A binder to the OCT domain of the Anoxybacillus flavithermus GTPase Obg faces a mixed surface. Aromatic and aliphatic side chains lie among charged ones across helices, strands and loops, and covering the greasy parts risks burying a charge without a partner.

Target: KLEKEEAPFHITRDDDGTFILSGEKIEKLFKMTDFSREESVRRFARQLRSLGVDDALRARGAKDGDIVKLLNYEFEFVD

Starting antibody Fv: VH: QVQLQQSGPELVRPGVSVKISCKGSGYLFVSDSMHWVKQSHAESLEWIGVINPILFRSNYNQKFKDKATMTVDISSSTAYLELARLTSEDSAIYYCARTSVGLYSLDYWGQGTLVTVSS VL: DIVMTQTPKFLLVSAGDKVTITCKASQSVDTVLTWYQQKPGQSPKLLIYYANKLYAGVPDRFTGSGYGTDFTFTISTVQAEDLAVYFCQQKESRPRTFGGGTKVEIK

Computed backbone of the complex, before any changes:
């Protein structure tokens, strides 16, 4: 039995062009983040960068101003 | 209710720097990017750039790349615009405005900060 | 940079008149075009997003249309309170650029 290593996140695109970030690891990091505290948000940003989320979005054609969704949270991609 | 409250007017001499603040309230500060816009006169709006508080990424209009620096302080829900080496051409009203992600538009604007550079 | 050419620059009209303002983009911005209103002494206010969608609370006398490079903003029956400068802005490409504005005055 060969088991595939699960990617740390997945990117899909919905019908209106929104990039959907998903995956157990990235969703857990998001849920643990206190978005009212700067050091918590900076840690989350570093974790996303370390996982290669920015590069993966660019590789999928994300450009400045495109919408990215992670769970119930939407934000603007800034390149 | 969403509000963006900017710091008061600045009267400065050429060559110095100023730092303008923009405090957001009534929404989750990190949920929307903050934009800065310069208004030199009634019919002149120029986009300076955008800062994303959740990813700590900024994108600047090339025209302002060596003039403006955008930062955020998430703990105080405040965005900042610093303008360096001011000249008379920098005299303007500076606005912060947030992106409504679902609308792809600047739905709430600060009241503006007048910067006057005089010799 | 995408240049947004906004015409006319100035309109002097009577209450009840139809106002038409045009923005032309130097290259396609699809439907990612926004119209703002700035009354004297105030910050800009969002009127229309995505070329033709009315922002909440904006009266329906304001309409927008267009796609690609040619966009039109219309006030069907202008009111005295509509005295303002109107701006288009594209968000399709960096840097985001505004039109040069149209000042609307009421006789």
């Amino acid at each position: 039995k060969l088991e595939k290593e699960e990617a740390p996140f997945h990117i899909t695109r919905d019908d209106d062009g929104t990039f959907i970030l998903s995956g157990e690891k990235i969703e857990k990091l998001f849920k643990m983040t206190d978005f009212s505290r700067e050091e918590s948000v900076r840690r989350f940003a570093r974790q996303l960068r370390s996982l290669g989320v920015d590069d993966a979005l660019r590789a999928r054609g994300a450009k400045d101003g495109d919408i990215v969704k992670l769970l119930n949270y939407e934000f603007e991609f800034v390149d | 209710q969403v509000q963006l409250q900017q710091s008061g007017p600045e009267l400065v001499r050429p060559g110095v720097s100023v730092k303008i603040s923009c405090k957001g309230s009534g929404y989750l500060f990190v949920s929307d990017s903050m934009h800065w816009v310069k208004q030199s006169h009634a019919e002149s709006l120029e986009w300076i750039g955008v800062i994303n508080p959740i990813l700590f990424r900024s994108n600047y209009n090339q025209k302002f790349k060596d003039k403006a620096t955008m930062t955020v302080d998430i703990s105080s829900s405040t965005a900042y615009l610093e303008l360096a080496r001011l000249t008379s051409e920098d005299s303007a009203i500076y606005y912060c405005a947030r992106t409504s992600v679902g609308l792809y538009s600047l739905d709430y604007w600060g009241q503006g900060t007048l910067v006057t550079v005089s010799s | 940079d995408i240049v947004m050419t906004q015409t006319p620059k100035f309109l002097l009209v009577s209450a009840g008149d139809k106002v038409t303002i045009t923005c032309k983009a130097s290259q396609s911005v699809d439907t990612v075009l926004t119209w703002y209103q700035q009354k004297p002494g105030q910050s800009p206010k969002l009127l229309i997003y995505y070329a033709n969608k009315l922002y909440a609370g904006v009266p329906d006398r304001f309409t927008g249309s267009g796609y690609g490079t040619d966009f039109t903003f219309t006030i069907s029956t202008v009111q005295a309170e509509d005295l303002a400068v109107y701006f288009c802005q594209q968000k399709e490409s960096r840097p985001r650029t505004f039109g040069g504005g149209t000042k609307v005055e009421i006789k």

Numbering is sequential along each chain. All structures, and all verdicts on whether binding improves, weakens or holds, are computed rather than measured.

## Round 1: heavy-chain p.Leu55Glu

Leu55 sits in CDR-H2, with unknown contacts because the starting design cannot be placed reliably on the target. Glutamate leaves predicted binding about the same and is not kept. The placement remains uncertain.

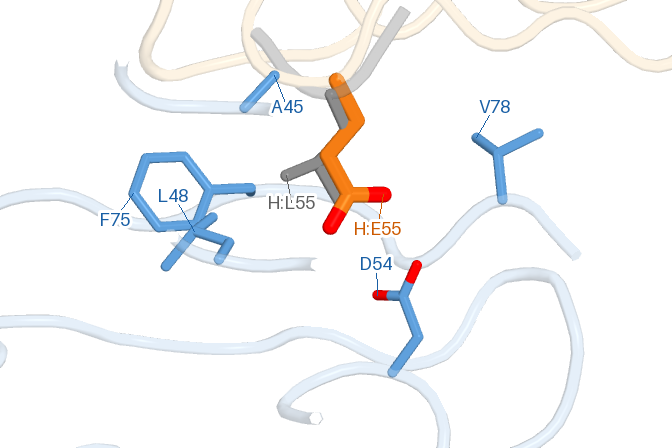
Heavy-chain p.Leu55Glu, old side chain gray and new orange, with target Leu48, Asp54 and Phe75 in blue. Dashes in these pictures mark polar contacts in a single prediction; a bond that most other predictions lack is treated as absent in the text.

## Round 2: heavy-chain p.Arg57Ile

Arg57, also in CDR-H2, has no assignable partners either. Isoleucine is expected to reduce affinity, so arginine stays. No dependable structure explains why.

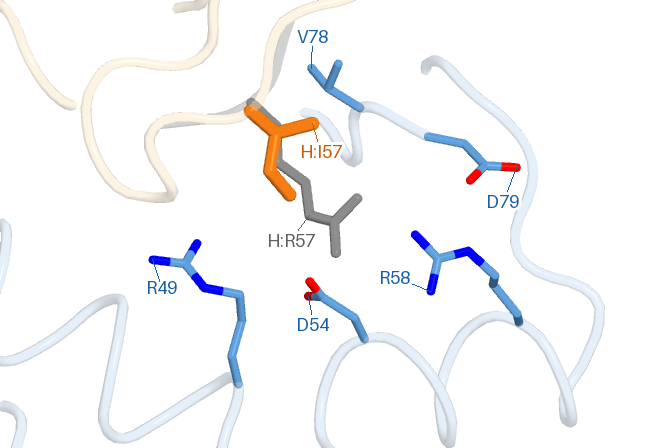
Heavy-chain p.Arg57Ile with target Asp54, Arg58 and Asp79.

## Round 3: heavy-chain p.Ile54Leu

Ile54 belongs to the same unplaced loop. Its isomer gives a better predicted binder and is carried forward. The complex is now well defined, with Leu54 nestled against target Phe35, Phe44 and Phe75. Moving the branch away from the backbone probably improves the fit to this aromatic cluster.

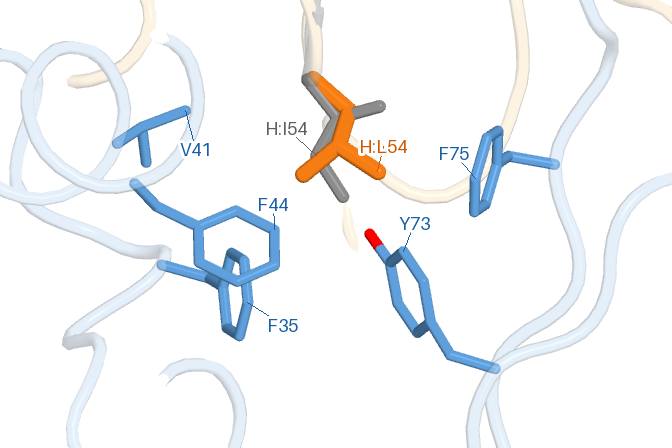
Heavy-chain p.Ile54Leu with target Phe35, Phe44 and Phe75.

## Round 4: heavy-chain p.Gly102Arg

Gly102 in CDR-H3 only grazes target Ile67. Arginine is expected to enhance affinity and is adopted. It rests against Ile67 and forms salt bridges with target Asp16 and Glu74, suggesting that reach and positive charge help. Meanwhile, heavy-chain Ser33 replaces heavy-chain His35 in hydrogen bonding to target Glu76.

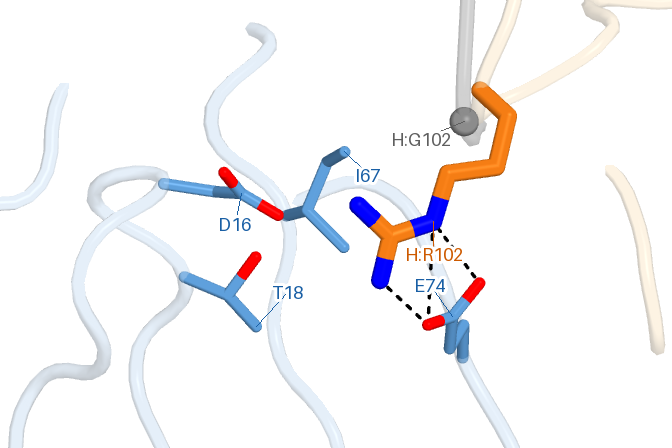
Heavy-chain p.Gly102Arg with target Asp16, Ile67 and Glu74.

## Round 5: heavy-chain p.Phe56Lys + light-chain p.Arg96His

Phe56 in CDR-H2 lies against target Val41, Arg42 and Ala45, while Arg96 in CDR-L3 pairs with target Asp64 and Glu76. The double mutant is a poorer predicted binder and is dropped. Lys56 bridges to target Glu38, and light-chain Arg94 to Asp64, but His96 finds no stable partner. The new bridges apparently cannot repay what is lost, though either mutation could be responsible.

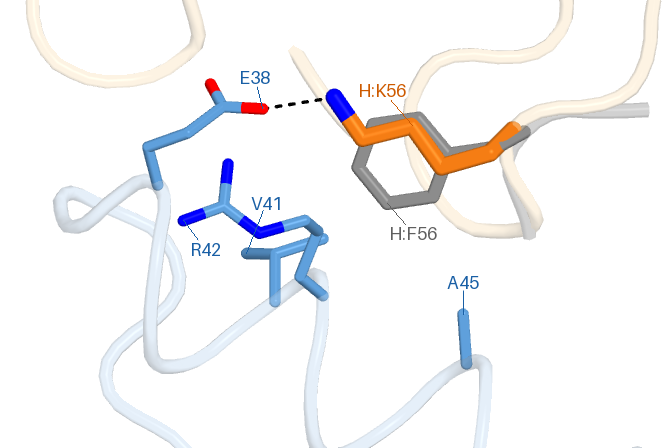
Heavy-chain p.Phe56Lys with target Glu38, Val41, Arg42 and Ala45.

## Round 6: heavy-chain p.Phe56Asn

This time the ring covering that target helix is replaced alone. Predicted affinity falls, and Phe56 stays. Asparagine merely brushes target Arg42, and heavy-chain framework hydrogen bonds to target Glu38 disappear. A small polar group seems unable to cover the helix.

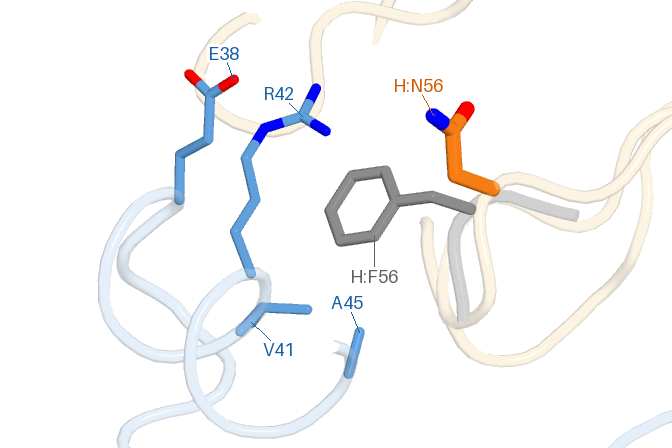
Heavy-chain p.Phe56Asn with target Glu38, Val41 and Arg42.

## Round 7: light-chain p.Arg94Lys

Arg94 in CDR-L3 leans on target Asp64. Lysine is expected to preserve affinity and is not adopted. It makes the same contact, consistent with its similar length and charge.

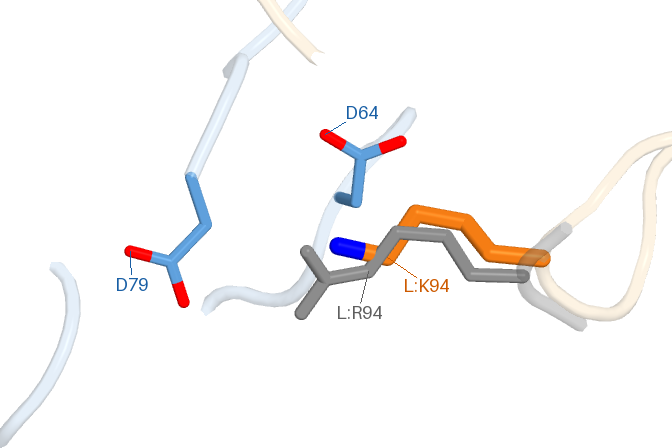
Light-chain p.Arg94Lys with target Asp64 and Asp79.

## Round 8: heavy-chain p.Ser58Thr + p.Thr99Leu

Ser58 in CDR-H2 scarcely reaches target Val78, and Thr99 in CDR-H3 skims target Glu76. The pair makes a better predicted binder, now the best design so far. Thr58 remains peripheral, while Leu99 presses against Glu76. Heavy-chain His35 regains its Glu76 hydrogen bond and heavy-chain Asn59 bonds to target Asp64, although heavy-chain Arg102 loses its salt bridges. Better enclosure of Glu76 may explain the gain, but neither mutation is tested alone.

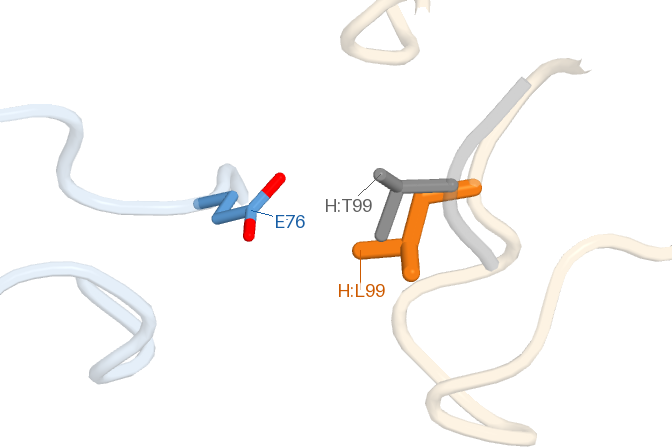
Heavy-chain p.Thr99Leu with target Glu76.

## Round 9: heavy-chain p.Ser33Gly + light-chain p.Arg94Leu

Ser33 in CDR-H1 hydrogen bonds to target Glu76, and Arg94 now lightly touches target Asp64 and Asp79. The mutations are expected to reduce affinity sharply and are discarded. The antibody can no longer be placed reliably. Losing the hydroxyl is a plausible cause, as is removing a positive charge near two acids.

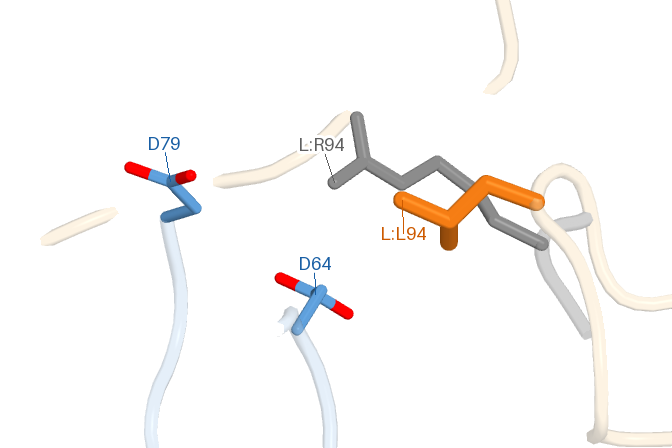
Light-chain p.Arg94Leu with target Asp64 and Asp79.

## Round 10: heavy-chain p.Ser31Phe + p.Ser33Tyr

In CDR-H1, Ser31 touches target Tyr73 and hydrogen bonds to it through its own backbone, while Ser33 holds target Glu76. A far poorer predicted binder results, so both serines stay. No trustworthy complex emerges, perhaps because the rings crowd a close approach.

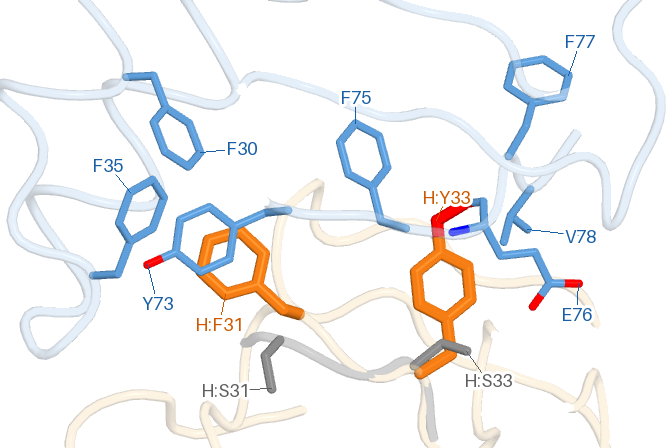
Heavy-chain p.Ser31Phe + p.Ser33Tyr with target Tyr73, Phe75 and Glu76.

## Round 11: heavy-chain p.Leu28Phe + p.Ser31Gly

Leu28 in CDR-H1 contacts target Phe35, and Ser31 still engages target Tyr73. This pair is expected to enhance affinity and is kept. Phe28 spans Phe35 and Tyr73, Gly31 skims target Glu74 and Phe75, and light-chain Arg94 gains a salt bridge to target Asp64. The ring may take over the packing that serine gives up.

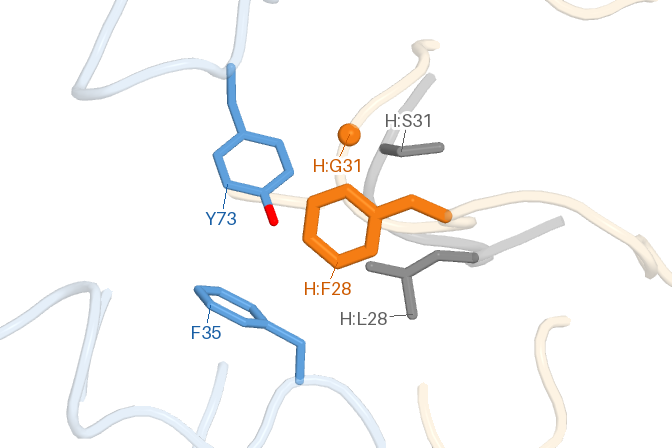
Heavy-chain p.Leu28Phe + p.Ser31Gly with target Phe35 and Tyr73.

## Round 12: heavy-chain p.Phe28Leu + p.Val50Ala

Phe28 covers those two target rings, and Val50 in CDR-H2 meets target Val78. Shrinking both gives a poorer predicted binder, which is set aside. Leu28 retains only target Tyr73, and Ala50 hardly reaches Val78. Thinner packing at either position could account for the decline.

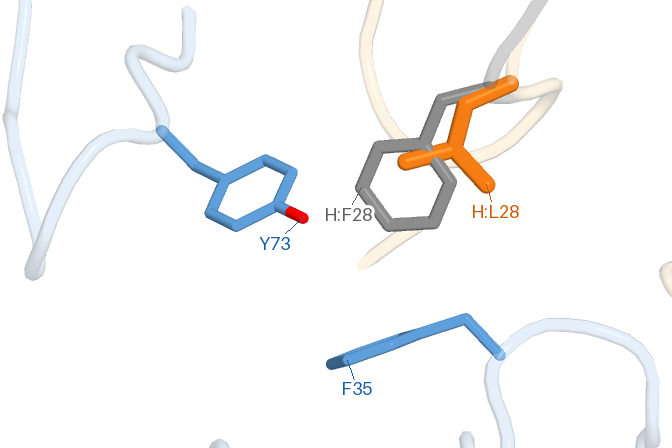
Heavy-chain p.Phe28Leu with target Phe35 and Tyr73.

## Round 13: heavy-chain p.Asn52Ser + p.Arg57Lys

Both CDR-H2 residues touch target Val78. Asn52 also hydrogen bonds to the backbone of target Glu76, while Arg57 pairs with target Asp54 and Asp79, near the like-charged target Arg58. Predicted affinity rises, and both mutations are retained. Ser52 and Lys57 keep their Val78 contacts, and lysine, still near Arg58, bridges only to Asp79. Heavy-chain Leu55 shifts from target Ala45 to Phe75 and Phe77, so improved packing may outweigh the lost polar bonds.

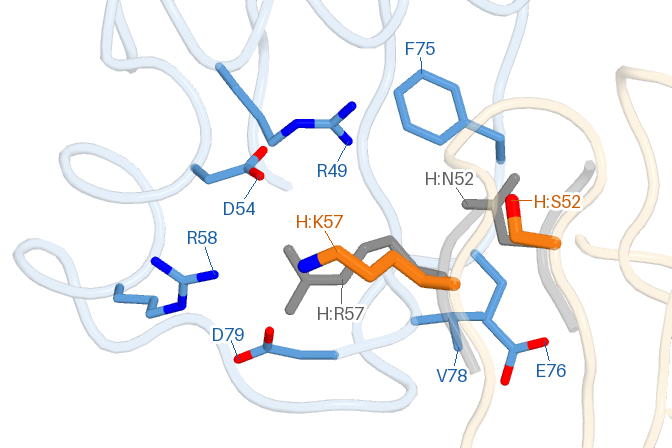
Heavy-chain p.Asn52Ser + p.Arg57Lys with target Asp54, Arg58, Val78 and Asp79.

## Round 14: heavy-chain p.Phe56Trp + p.Lys57His

Phe56 now lies along target Glu38, Val41 and Arg42, and Lys57 pairs with target Asp79. The variant is a much poorer predicted binder and is rejected. Trp56 keeps only Arg42, while His57 trades the salt bridge for hydrogen bonds to target Asp54 and the Val78 backbone. Heavy-chain Leu55 leaves target Phe75 and Phe77, suggesting that the loop seats less well.

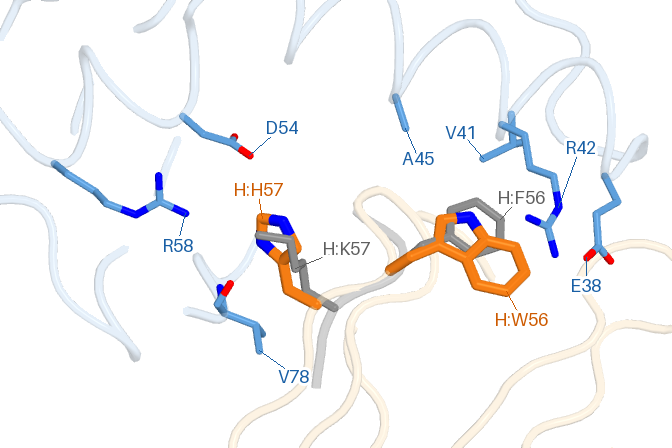
Heavy-chain p.Phe56Trp + p.Lys57His with target Arg42, Asp54 and Val78.

## Round 15: heavy-chain p.Val30Ile + p.Leu99His

Val30 in CDR-H1 contacts target Phe35 and Val41, while Leu99 flanks target Glu76. These mutations are expected to reduce affinity greatly, and neither is kept. Ile30 loses Val41, His99 still touches Glu76, and heavy-chain Leu55 again abandons target Phe75 and Phe77. Disturbed packing may contribute, but the contacts do not fully explain so large a drop.

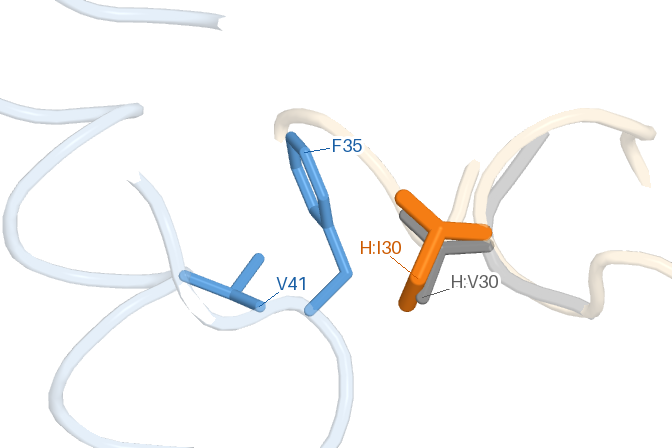
Heavy-chain p.Val30Ile with target Phe35 and Val41.

## The resulting design

The best design overall comes from round 13 and is a far better predicted binder than the start. It carries heavy-chain p.Leu28Phe + p.Ser31Gly + p.Asn52Ser + p.Ile54Leu + p.Arg57Lys + p.Ser58Thr + p.Thr99Leu + p.Gly102Arg, with the light chain unchanged.

Final sequence: VH: QVQLQQSGPELVRPGVSVKISCKGSGYFFVGDSMHWVKQSHAESLEWIGVISPLLFKTNYNQKFKDKATMTVDISSSTAYLELARLTSEDSAIYYCARLSVRLYSLDYWGQGTLVTVSS VL: DIVMTQTPKFLLVSAGDKVTITCKASQSVDTVLTWYQQKPGQSPKLLIYYANKLYAGVPDRFTGSGYGTDFTFTISTVQAEDLAVYFCQQKESRPRTFGGGTKVEIK

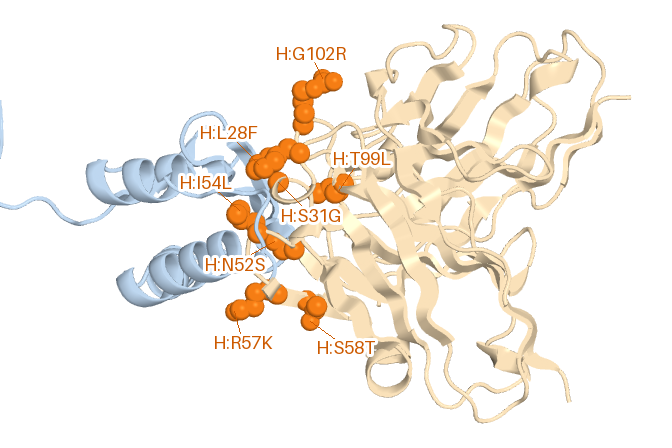
The final complex, with the target pale blue, the binder pale orange and mutated side chains as orange spheres.

The predictions favor a hydrophobic heavy-chain core: Phe28, Val30, Leu54 and Leu55 against the target's aromatic residues, Phe56 on its helix and Val50 against its Val78. Around target Glu76, they favor hydrogen bond donors, heavy-chain Ser33 and His35, with aliphatic Leu99 alongside. At the edges, positive side chains at heavy-chain 57 and light-chain 94 suit target Asp79 and Asp64.

They disfavor a small polar residue at heavy-chain 56 and, on the weaker evidence of paired mutations, removing or enlarging the side chain at heavy-chain 33, or displacing heavy-chain Leu55 from its aromatic partners. Close nonpolar fit appears worth protecting, even when a mutation offers a new salt bridge or hydrogen bond.